# Design review: a minibinder against a gene transfer agent family protein

A lone tyrosine sits on a helix in the binding site of this target, a gene transfer agent family protein from Hyphomicrobiales. The site is mostly helical, mixing small and hydrophobic residues, and includes a short stretch of strand. The 65-residue minibinder meets it with two helices. All structures and binding effects here, however plausible, are computed rather than measured.

Target: MSSSGEISFAWGDGEHAFRLAIGGLRELQDKCNAGPGQIYTRLGDGTWRVDDIRETLRIGLIGGGMKPTDAHVLVTRYVDGRPLAENISPAMAVLGAALIGVPDDKVGETEAGMTQTEADASSSRPITPAAP

Starting binder: DVDEYIYLLDTLHRYYKRVRDSGSPQNRELVIKFLKIFIKKGEDSDDKRLRKIIKKAKKELKKID

Computed backbone of the complex, before any changes:
């Protein structure tokens, strides 16, 4: 399981790893003039732009370790040279994996310590001068 | 963020339903793989809305598998 949002699957000429780290997501945002969430929505509802598909896959390949020139060759061959709709699902998978790949760490949400401290503070009320 | 997670999963689930009957077999298989990843990552959540969506998605996947 990848916490970095990497996903691998058969695409183009074989099995490839795709990864969109923060730098890749920022580049994608710039190329598509839209935030990653909006790009994902456009892919899913059929209102995608060409670059929503092409750049997601290209930048994802680079983030997964491919040289930029090799990624360019592959997308030219398997995206630009083929019907774009064939690559909606791959693009959604790559971008979606990046968006959900951040682990939900339960350690930061534990109740320990903080709850006890507040309870102790609440039970320690000042005594009025009339009492003591 | 659970709300964002729910949105992303719901979007994928609707896309899956749209393409399962009209998409290529290769694209359908990839969407199923990704939907299963989404379900597995979210299935331990305490959020009732997310658990409902995951339950629905699991049932739809079993009908096809």
């Amino acid at each position: 399981m990848s916490s970095s949002g990497e996903i691998s699957f058969a695409w183009g000429d074989g099995e490839h790893a795709f990864r969109l780290a923060i730098g890749g997501l920022r580049e994608l945002q710039d190329k598509c003039n839209a935030g990653p969430g909006q790009i994902y929505t456009r892919l899913g509802d059929g209102t995608w732009r060409v670059d929503d598909i092409r750049e997601t896959l290209r930048i994802g390949l680079i983030g997964g370790g491919m040289k930029p020139t090799d990624a360019h060759v592959l997308v030219t061959r398997y995206v630009d040279g083929r019907p774009l709709a064939e690559n909606i699902s791959p693009a959604m998978a790559v971008l979606g994996a990046a968006l959900i790949g951040v682990p939900d760490d339960k350690v930061g949400e534990t109740e320990a310590g903080m709850t006890q401290t507040e309870a102790d503070a609440s039970s320690s009320r000042p005594i009025t001068p009339a009492a003591p | 963020d659970v709300d964002e997670y729910i949105y992303l999963l719901d979007t994928l689930h609707r896309y899956y339903k749209r393409v399962r009957d009209s998409g290529s077999p290769q694209n359908r298989e990839l969407v199923i793989k990704f939907l299963k990843i989404f379900i597995k990552k979210g299935e331990d959540s305490d959020d009732k809305r997310l658990r409902k969506i995951i339950k629905k998605a699991k049932k739809e996947l079993k009908k096809i598998d």

Binder helix 1 lies against target Y40, T41 and G44, while helix 2 covers target F9 and the surface from S89 to I100. Each round makes replacements in the parent, meaning the best design so far.

## Round 1: L30F + F34I

If you make L30F + F34I, predicted binding goes down. On binder helix 2, F30 keeps target F9, S89 and P90 but loses A93, while I34 reaches only A93, giving up G96 and A97. Thinner coverage of this target helix may explain the drop, though either replacement could be responsible. Neither is kept.

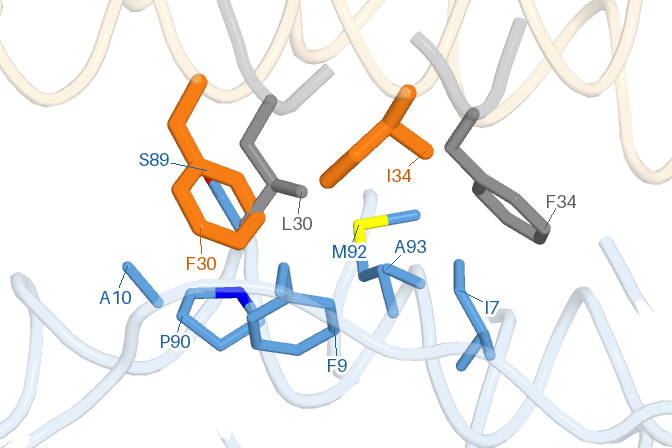
L30F + F34I near target F9, P90 and A93, with old side chains gray, new ones orange and target residues blue. Dashes in these pictures mark polar contacts in a single prediction; the discussion ignores those that don't recur across predictions.

## Round 2: Y15I + K33F

The binder with Y15I + K33F is a far weaker predicted hit than the parent, which stays. In the parent, binder Y15 rests against target G44, I88, S89 and M92 and hydrogen-bonds to S89, while binder K33 bonds to the target's S8 backbone. The variant cannot be placed reliably. Losing the ring that bridges two target helices is a plausible cause, but K33F may contribute.

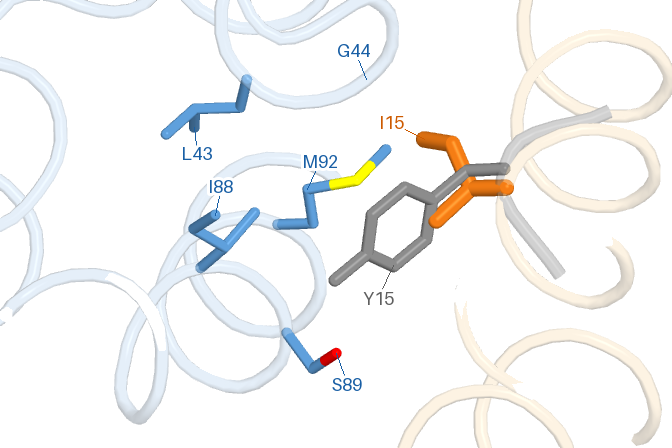
Y15I overlaid on the parent's pose, beside target G44, I88, S89 and M92.

## Round 3: V2I + Y5F + T11V

Relative to the parent, V2I + Y5F + T11V is predicted to favor complex formation. These helix 1 positions keep their roles: 2 has no lasting contact, 5 touches target I100, and 11 touches target Y40. Shedding hydroxyls beside hydrophobic partners may make burial cheaper, although no single replacement can take the credit. All three carry forward.

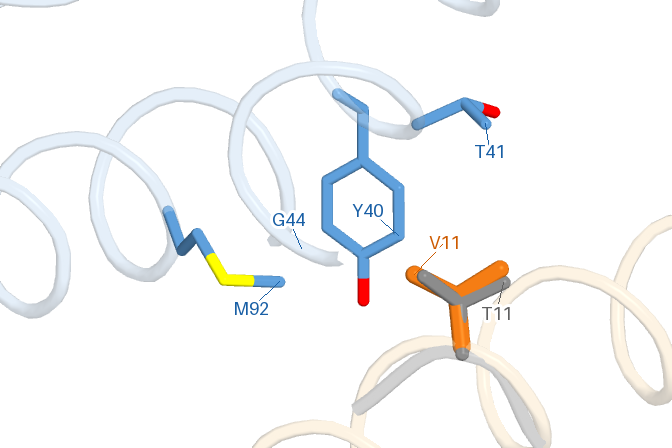
T11V beside target Y40, T41, G44 and M92.

## Round 4: F34L

If you make F34L, predicted binding goes up. Leucine keeps target A93 and G96 but releases A97, and binder L30 loses target A93. In exchange, binder K33 reaches target I7, and binder I37 reaches target I100 and V102. The smaller side chain probably lets helix 2 settle more fully against the site. This variant becomes the parent.

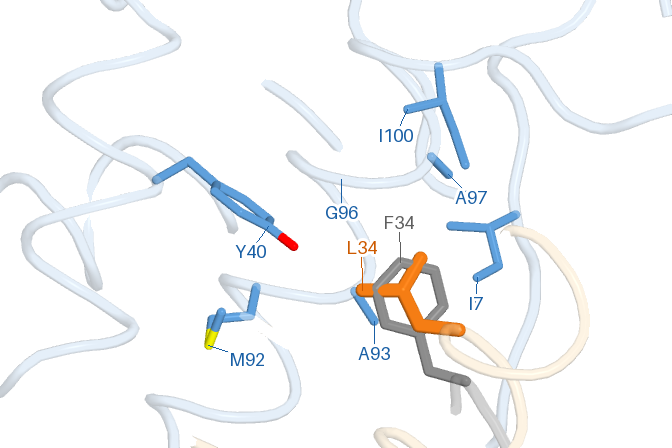
F34L among target I7, A93, G96, A97 and I100.

## Round 5: K40Q

The binder with K40Q is predicted to be a hit comparable to the parent. Glutamine leans on target P103 just as lysine does, suggesting that this helix 2 contact needs no positive charge. The parent keeps K40.

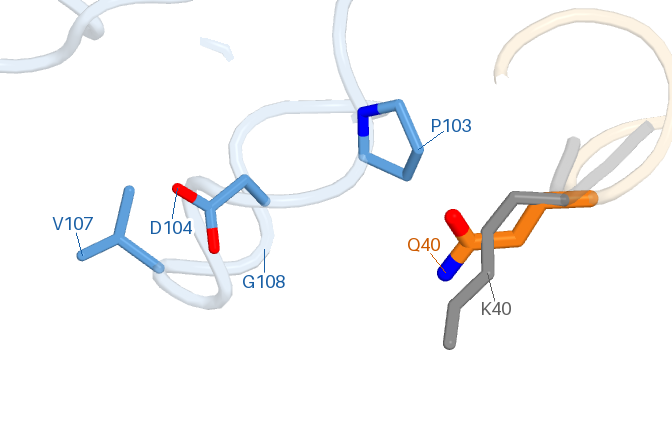
K40Q near target P103 and D104.

## Round 6: V11E + L12N

Relative to the parent, V11E + L12N is expected to strongly disfavor complex formation. Binder V11 sits against target Y40, whereas E11 only grazes Y40, T41, G44 and D45. Binder position 12 skims target Y40 and M92 before and after, and binder N27 loses its bond to the target's E86 backbone. A carboxylate near target D45 may be repelled, and asparagine may unsettle helix 1. Both are dropped.

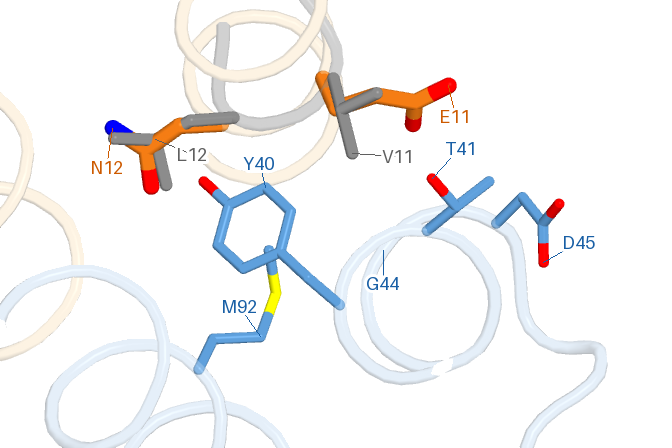
V11E + L12N beside target Y40, D45 and M92.

## Round 7: L30M + I37D

If you make L30M + I37D, modelled binding goes down. Binder M30 preserves leucine's contacts with target F9 and P90. Binder D37, however, gives up isoleucine's fit against target I100 and V102, and merely brushes S2 and I100. Charge beside that hydrophobic patch is the likelier cost, though it is not tested alone. The parent stands.

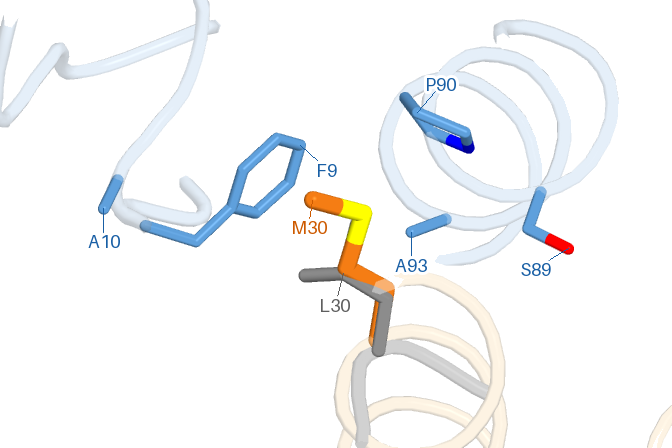
L30M near target F9, P90 and A93.

## Round 8: Y7H + L12K

The binder with Y7H + L12K is a far weaker predicted hit and is set aside. In the parent, binder Y7 touches and hydrogen-bonds to target T41, while binder L12 lies at the fringe of target Y40 and M92. No dependable bound arrangement emerges for the variant. As in round 6, a polar residue at 12 accompanies a large loss, so leucine may support the binder's own packing.

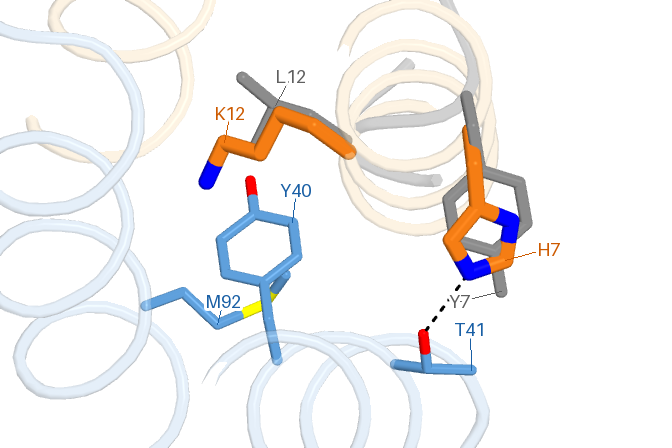
Y7H + L12K near target Y40, T41 and M92.

## Round 9: F5D + Y7L + K41Q

Relative to the parent, F5D + Y7L + K41Q is predicted to sharply disfavor complex formation. The parent's F5 and K41 both contact target I100, with K41 also bonding to its backbone, and its Y7 bonds to target T41. The variant's placement is too uncertain to read new contacts. Aspartate beside target I100 is a reasonable suspect, but the effects cannot be separated. None carries forward.

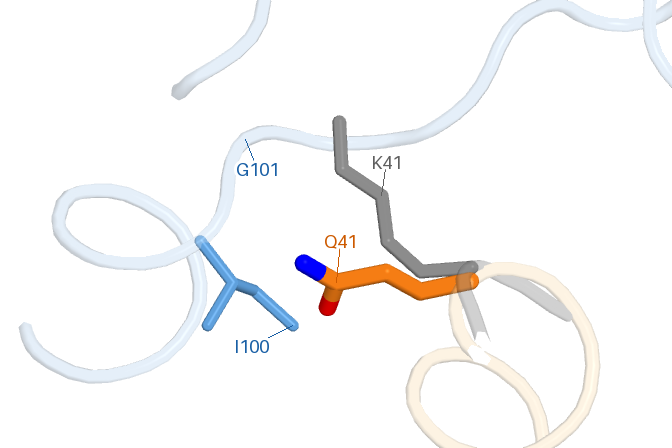
K41Q overlaid on the parent's pose, beside target I100 and G101.

## Round 10: K40I

If you make K40I, predicted binding stays put. Isoleucine meets target P103, as lysine and glutamine do, so extra hydrophobicity here appears to buy nothing. The parent is unchanged.

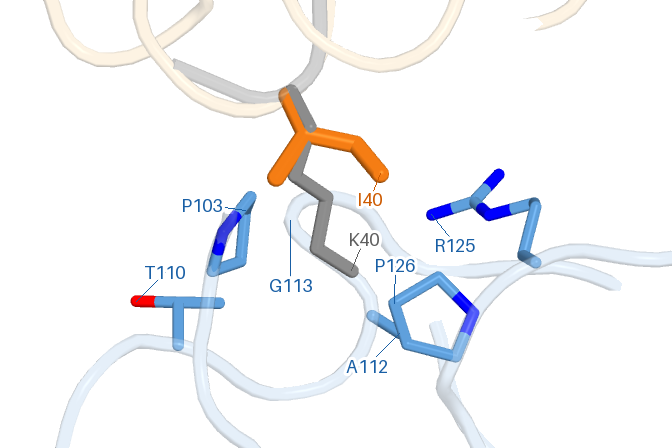
K40I with the parent overlaid on the new pose, near target P103, T110 and R125.

## Round 11: Y7K + F38E

The binder with Y7K + F38E is a far weaker computed hit than the parent, which stays. Binder K7 loses hold of target T41. Binder E38 still touches target I100 and adds a hydrogen bond to Y40, but the bonds from binder L8 to target Y40 and from binder K41 to target I100 disappear. The new bond probably cannot repay these losses and the cost of burying a charge.

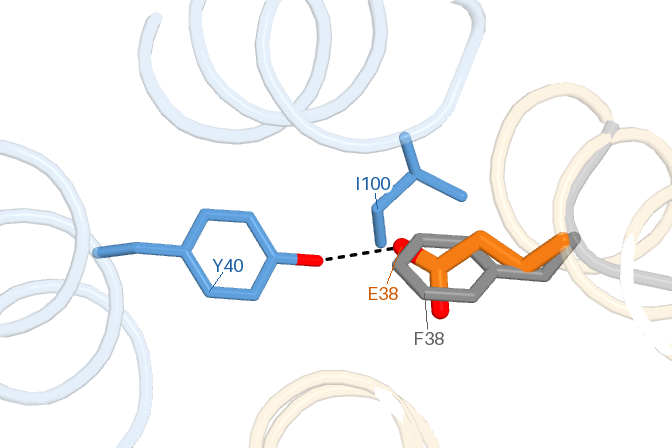
F38E beside target Y40 and I100.

## Round 12: Y15F

Relative to the parent, Y15F seems to leave predicted complex formation unaffected. Phenylalanine keeps the contacts with target G44, I88, S89 and M92 while giving up hydrogen bonding to S89. The ring therefore appears to matter more than the hydroxyl, consistent with round 2. The parent retains Y15.

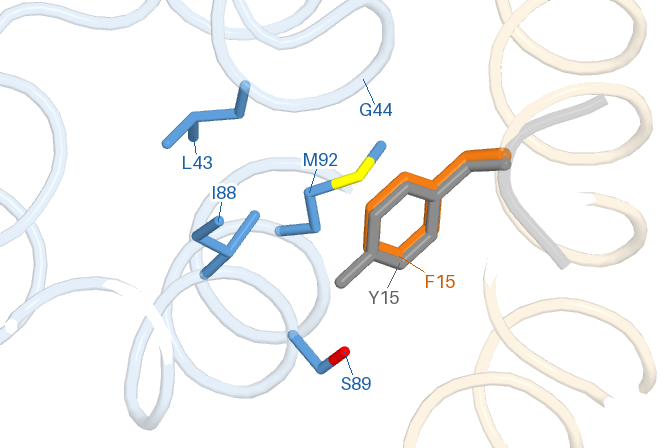
Y15F among target G44, I88, S89 and M92.

## Round 13: L34V + K40Y

If you make L34V + K40Y, modelled binding stays about level. Binder V34 holds target A93 but loses G96, and the new tyrosine leaves target P103. Binder K41 gains a bond to the target's G101 backbone, which may compensate. The P103 contact looks dispensable, but neither replacement is adopted.

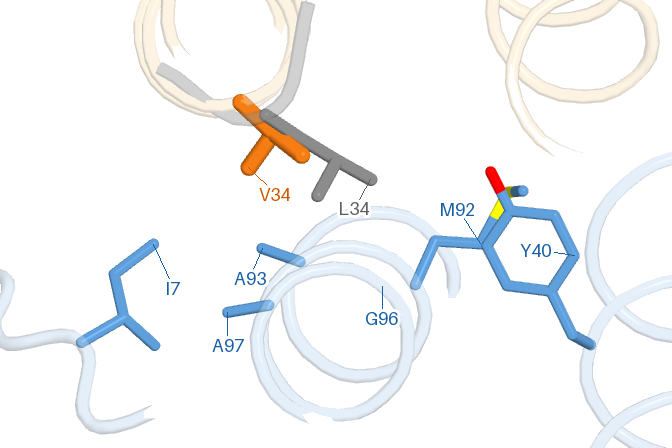
L34V near target A93, G96 and A97.

## Round 14: D1S + V31M

The binder with D1S + V31M is a stronger predicted hit and becomes the parent. Binder V31 hardly reaches target S89, whereas M31 lies against both S89 and A93. The binder shifts, so its L30 regains target A93 and its I37 leaves target I100. Methionine's reach is the likelier explanation because position 1 has no lasting contact, although an effect of D1S cannot be excluded.

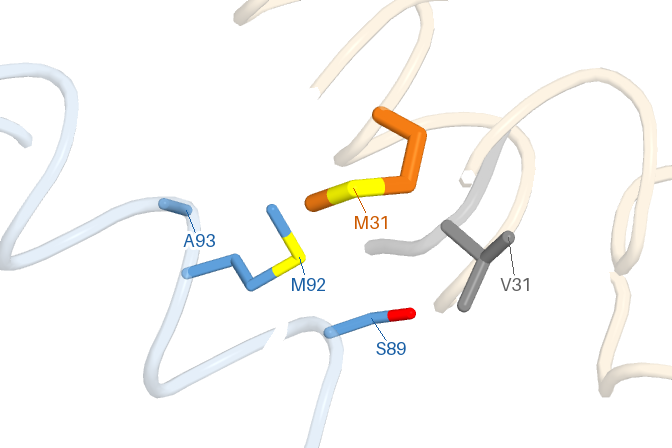
V31M beside target S89, M92 and A93.

## Round 15: Y7H + K33Q

Relative to the parent, Y7H + K33Q is expected to leave complex formation about the same. Binder H7 preserves the hydrogen bond to target T41. Binder Q33 stays against target I7 without bonding to S8, and binder V11 gains target T41 and G44. Tolerance of histidine here points toward L12K as the main problem in round 8, albeit in a different parent. Neither replacement is kept.

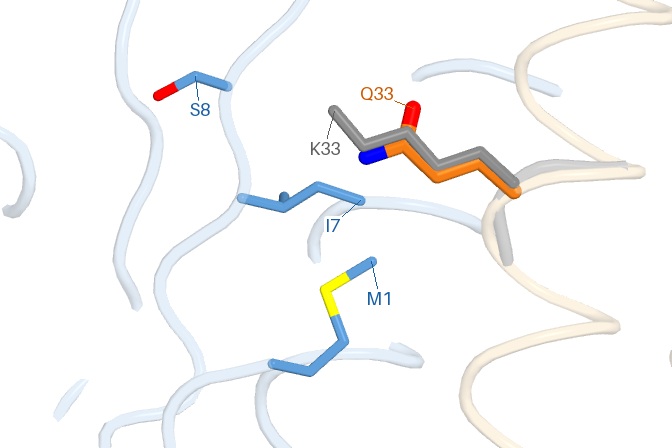
K33Q near target M1, I7 and S8.

## Round 16: E4D + L30Y + L34V

If you make E4D + L30Y + L34V, predicted binding goes down. Binder position 4 stays clear of the target. Binder Y30 loses target A93 while gaining S89 and a bond to the A10 backbone, and binder V34 trades target G96 for I7. The binder moves, and its N27 loses the bond to target E86. As in round 1, a ring at 30 may fit poorly, though both variants also put a branched residue at 34. The parent stands.

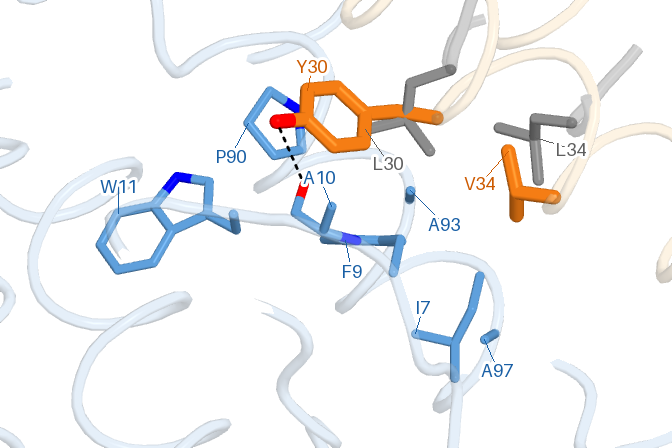
L30Y + L34V among target I7, F9, A10, P90 and A93.

## The resulting design

The best design comes from round 14 and carries D1S + V2I + Y5F + T11V + V31M + F34L. It is predicted to bind far better than the start, with a confidently modelled interface.

Final binder: SIDEFIYLLDVLHRYYKRVRDSGSPQNRELMIKLLKIFIKKGEDSDDKRLRKIIKKAKKELKKID

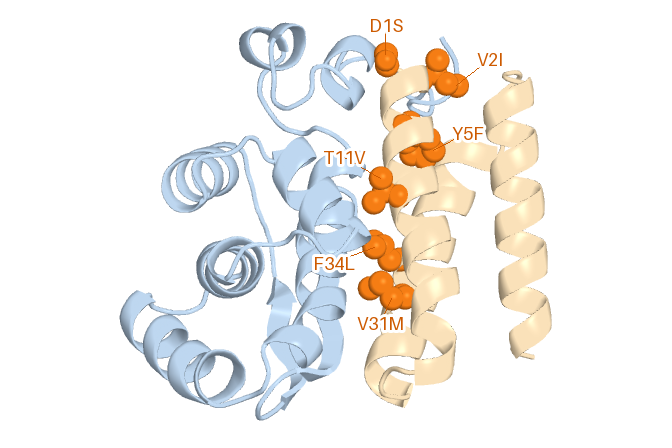
The final complex, with the target pale blue, the binder pale orange and side chains that differ from the start as orange spheres.

## What this target wants

On binder helix 1, the predictions favor nonpolar L8 and V11 against target Y40, with L12 nearby. Binder position 15 suits an aromatic ring, with or without a hydroxyl, and position 7 a hydrogen-bond partner for target T41. Around target I100, the favored binder residues are F5 and F38, plus K41 bonding to the backbone.

On helix 2, the predictions favor aliphatic L30, M31 and L34 over the small target residues S89, P90, A93 and G96, with binder N27 bonding to the target's E86 backbone. Binder position 40 tolerates varied side chains.

The predictions argue against acidic residues at binder positions 5, 11, 37 and 38, polar residues at 12, rings at 30 and loss of the ring at 15. Each of these cautions comes from combined replacements, so each remains an inference.